# Helix against helix: a minibinder interface on an archaeal PadR regulator

A lone tryptophan stands out on the largely helical site studied here, among phenylalanines, tyrosines and scattered charged residues. It belongs to the target, an archaeal transcriptional regulator of the PadR family, possibly represented by a single domain.

Target sequence: MRGMLSFLILWLLSKREMYGQEIAEEIGKRRGGKPNPGTIYPALKDLKARGLIKTEREGRRVVYSITEKGRIGTLRACIYFCKAFKEIFEEYKNICEQAS

The binder is a 94-residue protein of four helices.

Starting sequence: DDNEDALEIILRFSDFFRDNLVFNTFAKFGVNAKKVKKVLTRHLDQFGDLFVEFVGDSDDEVEKLEKEADKIKKKFLKFLKKLQKKIKKKKKKK

Predicted complex (target, then binder):
Amino acid sequence: MRGMLSFLILWLLSKREMYGQEIAEEIGKRRGGKPNPGTIYPALKDLKARGLIKTEREGRRVVYSITEKGRIGTLRACIYFCKAFKEIFEEYKNICEQAS
Amino acid sequence: DDNEDALEIILRFSDFFRDNLVFNTFAKFGVNAKKVKKVLTRHLDQFGDLFVEFVGDSDDEVEKLEKEADKIKKKFLKFLKKLQKKIKKKKKKK
């Protein structure tokens, strides 16, 4: 799920800046497994190209942080996604209860 | 606050898809569990792609993006209603 990975990255970086390895570890805690480098770094590159995150070199590591555009946009997007997901989740839950 | 609610909903939705017991239950009613998982995953990916567009777009694009999100939600709900009808039909036959 490429779009969900990008959502998690933006949400994590809205909380604090992180190294790429830290981002992968935090996602792994929430998804039952870390994304591999071939998945997470292309997603980070895409978000940077969109101006939603930025990078800064800190020694041998790269620090990722959310931009003001990314922060404001993430907040706005979460509002709409929350409403849509609540409705879908409740309907799916009702179907599963019916089938049990 | 709203960010935390959205994350929790997405994580709970993802956990629901991981429950193999739920998919095995669907199979009892002649529902192809792999197809259901594939369709639901595709719609979830569409939400994720729209989310990234939503984050990157200006405020004057909000109405367009809300309409697109509604279209995806309606497709999701339509698929779920078909699933519900199929389950109800099979229960009547038993």

Every structure and outcome below comes from a structure prediction model, and none has been tested experimentally. Each design makes its swaps in the working design, the best binder so far, and is compared with it.

## The aromatic centre and the binder's first helix

The first design has glutamine in place of Phe47 and glutamate in place of Asp49, and is predicted to be neutral. Gln47 still reaches the target's Phe81 and Phe85 but gives up Ala84 and Ile88, while position 49 remains peripheral. The contacts do not explain why losing the ring costs so little. Neither swap is kept.

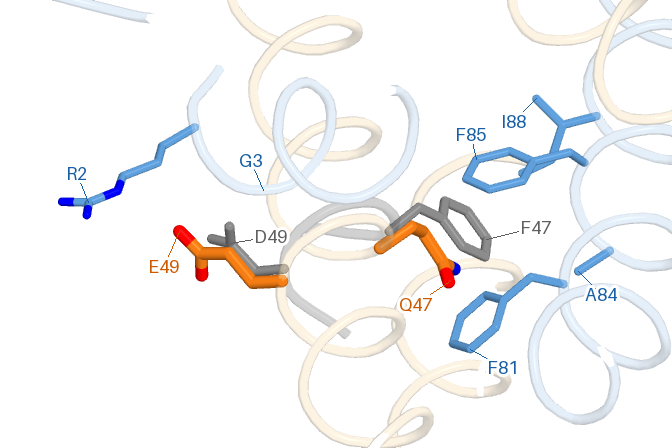
Glutamine in place of Phe47 and glutamate in place of Asp49 near the target's Gly3, Phe81 and Phe85, with old side chains gray, new ones orange and target residues blue. Throughout, dashed lines are the polar contacts of just the one model drawn; the text goes by what most predictions agree on, which may be fewer bonds.

Isoleucine in place of Ala6, with methionine in place of Leu7, is predicted to be beneficial. Position 6 stays against the target's Cys82. Where the leucine met only the target's Trp11, Met7 also reaches Phe7 and Cys82, so a longer, flexible chain may fill this nonpolar patch more fully. The pair becomes part of the working design.

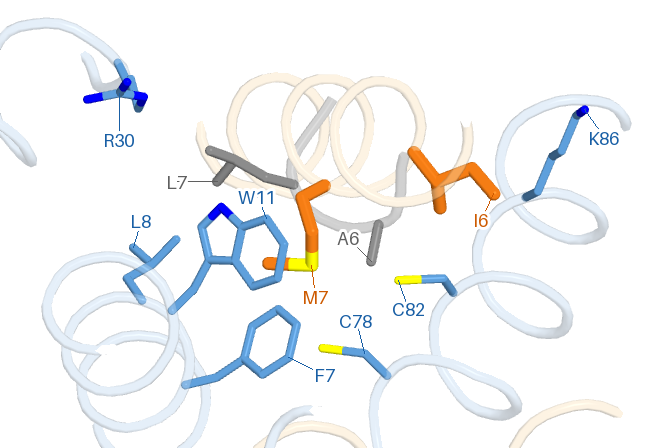
Methionine in place of Leu7 and isoleucine in place of Ala6, with the target's Phe7, Trp11 and Cys82.

With tryptophan in place of Phe13 and alanine in place of Ser14, the binder is predicted to bind more weakly. The larger ring keeps the target's Phe85 and trades Ile88 for Phe89, while Ala14 grazes the target's Met4 instead of Arg31. These shifts single out neither swap, and both are dropped.

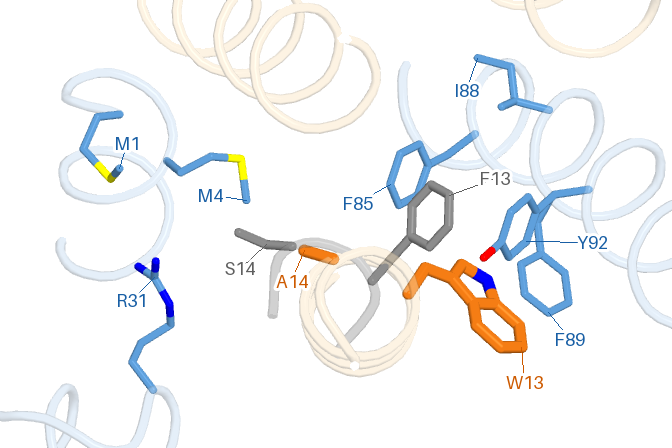
Tryptophan in place of Phe13 and alanine in place of Ser14, with the target's Met4, Phe85, Ile88 and Phe89.

Methionine in place of Ser14 and isoleucine in place of Leu80 are together predicted to be deleterious. Met14 lies against the target's Met1, Met4 and Arg31, and Ile80 adds the target's Tyr92 to Glu91 and Ile95. However, the binder's Gln84 loses its hydrogen bond to the target's Gln98, perhaps because a β-branched residue one turn away suits the helix less well. The working design stands.

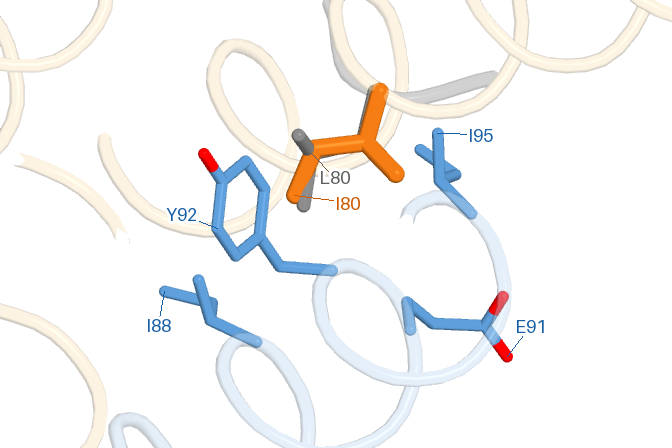
Isoleucine in place of Leu80, with the target's Glu91, Tyr92 and Ile95.

## The two ends of the site

The next design combines tryptophan in place of Phe13, methionine in place of Phe17 and alanine in place of Val55, and is predicted to stabilize the complex. Trp13 meets the target's Phe85, Lys86 and Phe89. Met17 extends beyond the target's Tyr92 to Ile88 and Phe89, and gains a backbone hydrogen bond with Tyr92. Ala55 sheds some of the valine's contacts but forms a backbone hydrogen bond with the target's Arg76. Since Trp13 also appeared in a weaker design, its value may depend on its neighbours. All three swaps are carried forward.

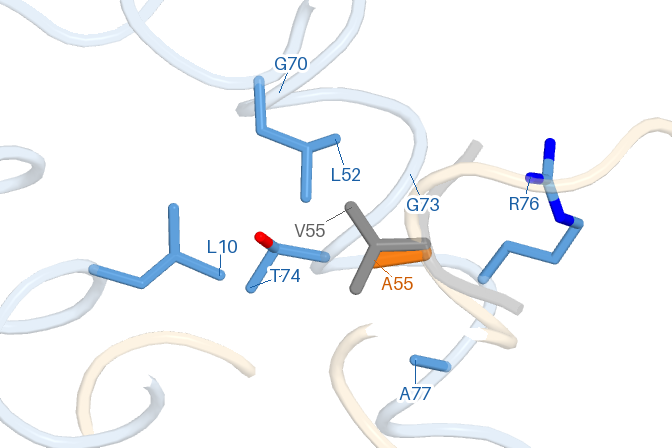
Alanine in place of Val55, with the target's Leu52, Gly73, Thr74 and Arg76.

Leucine in place of Phe29, alongside glutamate in place of Asp45, is predicted to destabilize the complex. Leu29 still touches the target's Ala99, though with a smaller side chain. Glu45 keeps the hydrogen bond to the backbone of the target's Met4 but leaves Gly3. Either could loosen the fit, and neither is retained.

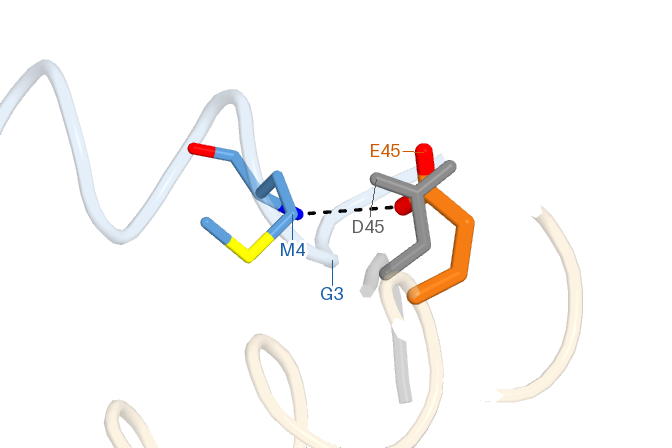
Glutamate in place of Asp45, with the target's Gly3 and Met4.

A design with histidine in place of Val22 and alanine in place of Gly56 is predicted to bind much more tightly. His22 keeps the valine's contact with the target's Tyr92 and adds Cys96. Ala56 preserves a backbone hydrogen bond with the target's Lys69 and sets its methyl group against Arg50 and Leu52; alanine also favors a helix more than glycine does. Both swaps plausibly help, although their shares cannot be separated. This is now the working design.

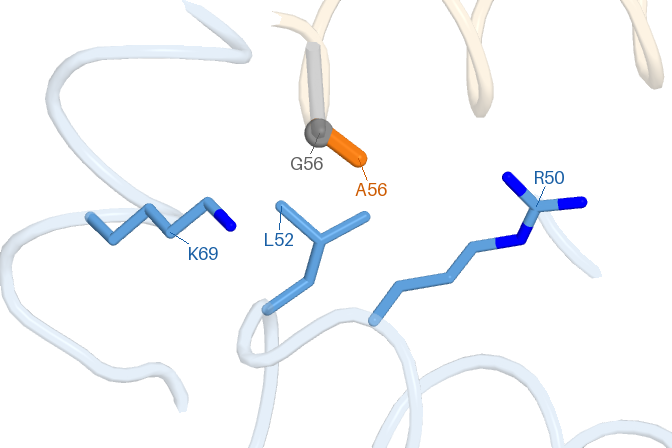
Alanine in place of Gly56, with the target's Arg50, Leu52 and Lys69.

For tyrosine in place of Phe26 and phenylalanine in place of Val62, the predicted effect is deleterious. Phe26 nestled among the target's Tyr92, Ile95, Cys96 and Ala99. The tyrosine hydrogen-bonds to Tyr92 but leaves Ile95 and Cys96, suggesting that a hydroxyl pulls the ring from its nonpolar seat. Phe62 reaches the target's Tyr80, where the valine had no lasting contact, but the pair is set aside.

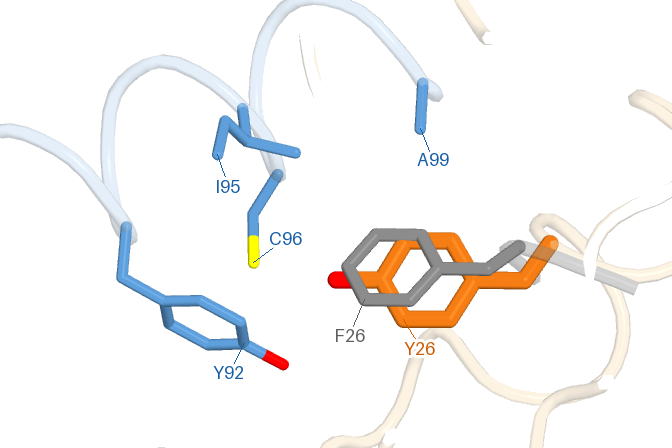
Tyrosine in place of Phe26, with the target's Tyr92, Ile95, Cys96 and Ala99.

## Along the target's last helix

Lysine in place of Ser14, tyrosine in place of Phe54 and methionine in place of Leu80 are predicted to be strongly deleterious. Lys14 brings a positive charge close to the target's Arg31, a likely source of repulsion. Tyr54 adds side-chain contact with the target's Arg76 and Tyr80, and Met80 keeps the leucine's partners. None is adopted.

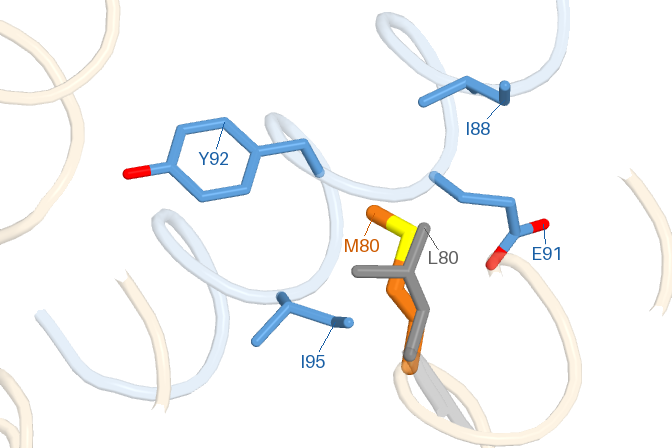
Methionine in place of Leu80, with the target's Glu91, Tyr92 and Ile95.

Weaker binding is predicted for leucine in place of Ile10 with valine in place of Ile87. Leu10 remains against the target's Phe7 and Phe85 but exchanges Cys82 for Phe81, and Val87 adds the target's Gln98 to Ala99. Both swaps conserve nonpolar character, so shape may be what matters. The isoleucines stay.

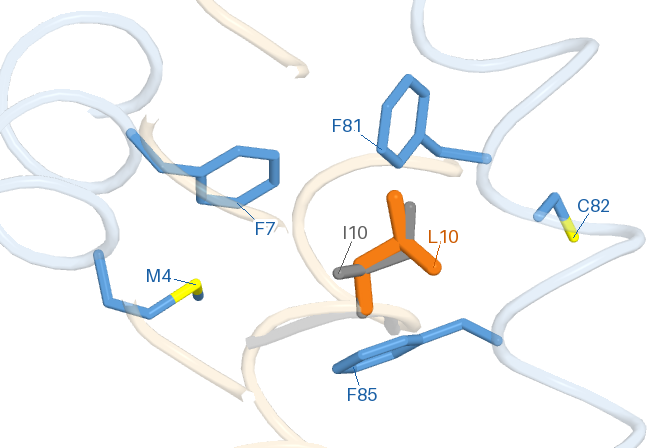
Leucine in place of Ile10, with the target's Phe7, Phe81, Cys82 and Phe85.

Alanine in place of Gly48, again with valine in place of Ile87, is predicted to destabilize the complex. Ala48 presses against the target's Gly3 and Met4, which the glycine only brushed, and Val87 behaves as before. The shared valine is a suspect in both designs, but it is never tested alone. The working design is unchanged.

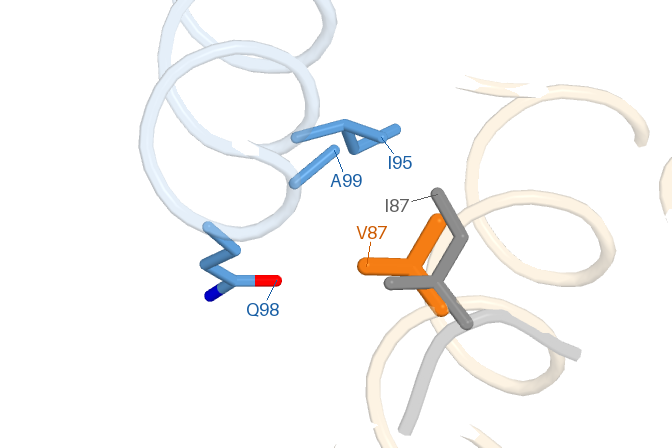
Valine in place of Ile87, with the target's Ile95, Gln98 and Ala99.

## The rim and the binder's third helix

Threonine in place of Glu4, valine in place of Leu40 and leucine in place of Lys81 are predicted to make little difference. Thr4 exchanges a glancing contact with the target's Lys15 for a backbone hydrogen bond with Trp11. Val40 still meets the target's Tyr92, and Leu81 loses the lysine's faint contact with the target's Glu91. These positions seem tolerant, but the swaps are not kept.

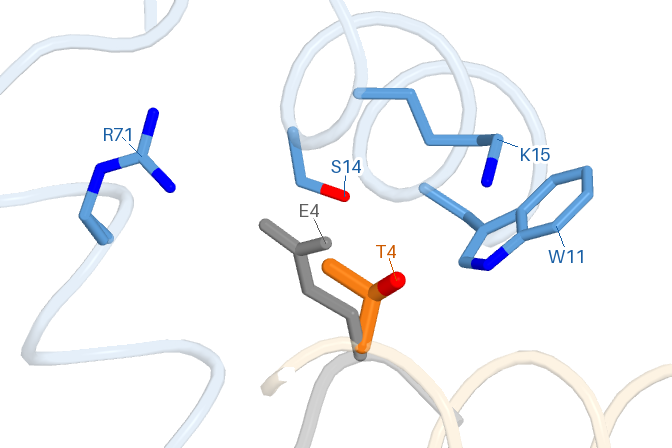
Threonine in place of Glu4, with the target's Trp11 and Lys15.

Tryptophan in place of Phe29 with aspartate in place of Phe54 is predicted to be severely deleterious. The model cannot place this binder reliably, so its contacts are unknown. Phe54 lay against the target's Ala77 and Phe81, a nonpolar surface that should suit a carboxylate poorly, and the bulkier Trp29 might not fit beside the target's Ala99. Both swaps are discarded.

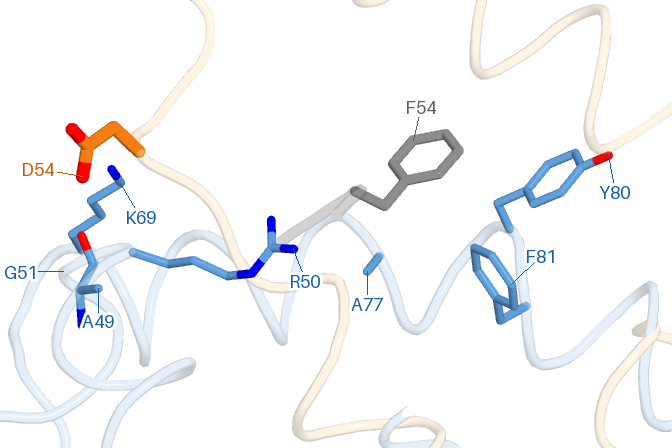
Aspartate in place of Phe54, laid onto the earlier design's pose, with the target's Ala77, Tyr80 and Phe81.

A design carrying glutamate in place of Asp45, leucine in place of Glu66 and leucine in place of Ala69 is predicted to be neutral. Glu45 moves its hydrogen bond from the backbone of the target's Met4 to that of Gly3. Leu66 settles against the target's Tyr80, and Leu69 adds Ala84 to the alanine's partners, Tyr80 and Phe81. The extra contact brings no net gain, and the working design stays.

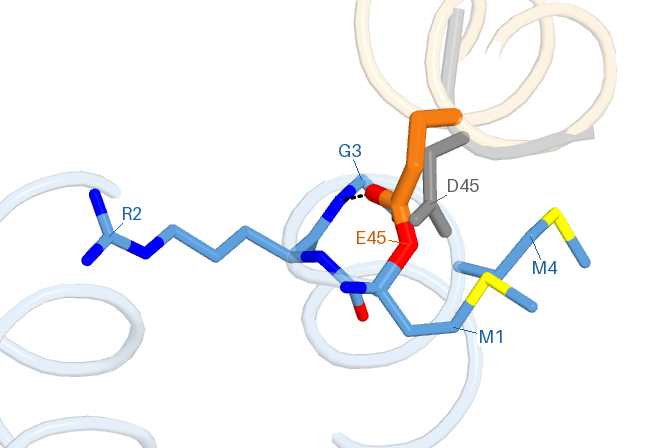
Glutamate in place of Asp45, with the target's Met1, Gly3 and Met4.

With leucine in place of Met7 and leucine in place of Ala55, much weaker binding is predicted. Leu7 no longer reaches the target's Leu10. Leu55 keeps the alanine's partners, the target's Leu52, Gly73 and Thr74, but neighbouring Ala56 loses Leu52, which suggests crowding. This agrees with the earlier gains that included Met7 and Ala55, and both residues remain.

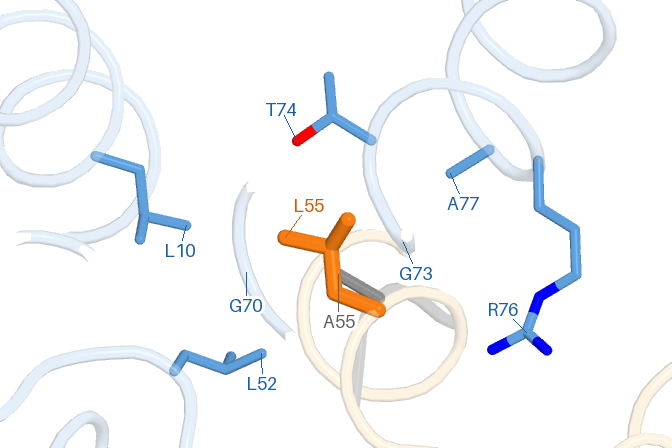
Leucine in place of Ala55, with the target's Leu52, Gly73 and Thr74.

Lysine in place of Ser14, asparagine in place of Leu40 and phenylalanine in place of Leu44 are predicted to destabilize the complex greatly. Lys14 again approaches the like charge of the target's Arg31. Asn40 adds a hydrogen bond to the target's Tyr92, and Phe44 touches the target's Met4 as well as Phe85. Repulsion or the added bulk may outweigh these gains, and the design is dropped.

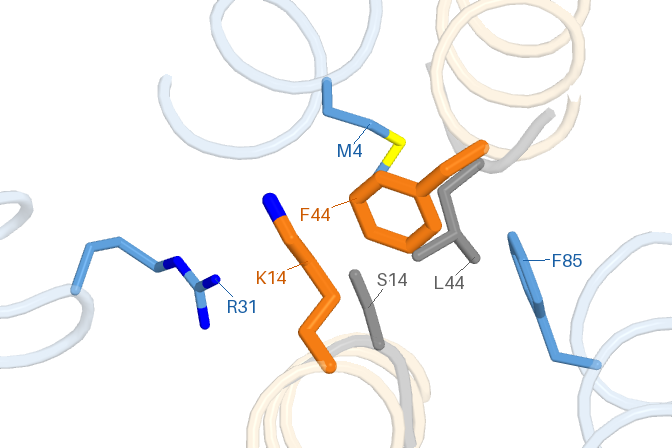
Phenylalanine in place of Leu44 and lysine in place of Ser14, with the target's Met4, Arg31 and Phe85.

Phenylalanine in place of Leu44, serine in place of Phe76 and glutamate in place of Gln84 are predicted to be highly deleterious. Position 44 still meets the target's Phe85, and Ser76 offers the target's Ile88 only a small polar group instead of a ring. Glu84 keeps the hydrogen bond to the target's Gln98 but sits near the like charge of Glu91. Any of these could contribute, and none is kept.

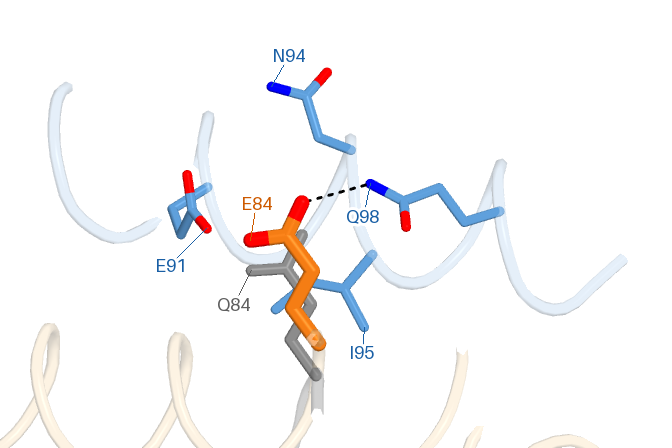
Glutamate in place of Gln84, with the target's Glu91, Ile95 and Gln98.

## The interface as a whole

The best design is the one that introduced His22 and Ala56, and it also carries Ile6, Met7, Trp13, Met17 and Ala55. It is predicted to bind much more tightly than the starting binder, and its interface is modelled with confidence.

Final sequence: DDNEDIMEIILRWSDFMRDNLHFNTFAKFGVNAKKVKKVLTRHLDQFGDLFVEFAADSDDEVEKLEKEADKIKKKFLKFLKKLQKKIKKKKKKK

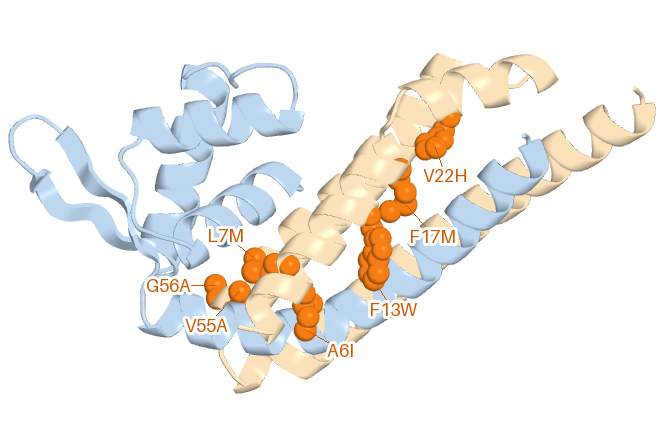
The whole final complex, with the target pale blue, the binder pale orange and the side chains that differ from the start as orange spheres.

Because the swaps came in groups, lessons about single positions are inferences. The predictions favor nonpolar side chains fitted to the target's helices. The binder's Ile6, Met7 and Ile10 cover the patch formed by the target's Phe7, Trp11 and Cys82, while Trp13 and flexible Met17 cover the stretch from the target's Phe85 to Tyr92. His22 and Phe26 supply rings beside the target's Tyr92 and Cys96, as Phe51 and Phe54 do at Ala77 and Phe81. Near the target's Leu52, the small alanines at binder positions 55 and 56 are favored.

The predictions disfavor positive charge at binder position 14, near the target's Arg31, and negative charge at position 84, near the target's Glu91. Every design that replaces the binder's Ser14, Phe29, Leu44, Phe54, Leu80 or Ile87 fares worse, as do those with a hydroxyl on Phe26, serine at 76 or leucine at 55. Extra contacts alone often bring no predicted gain: this target appears to want side chains of matching shape and size, with like charges kept apart.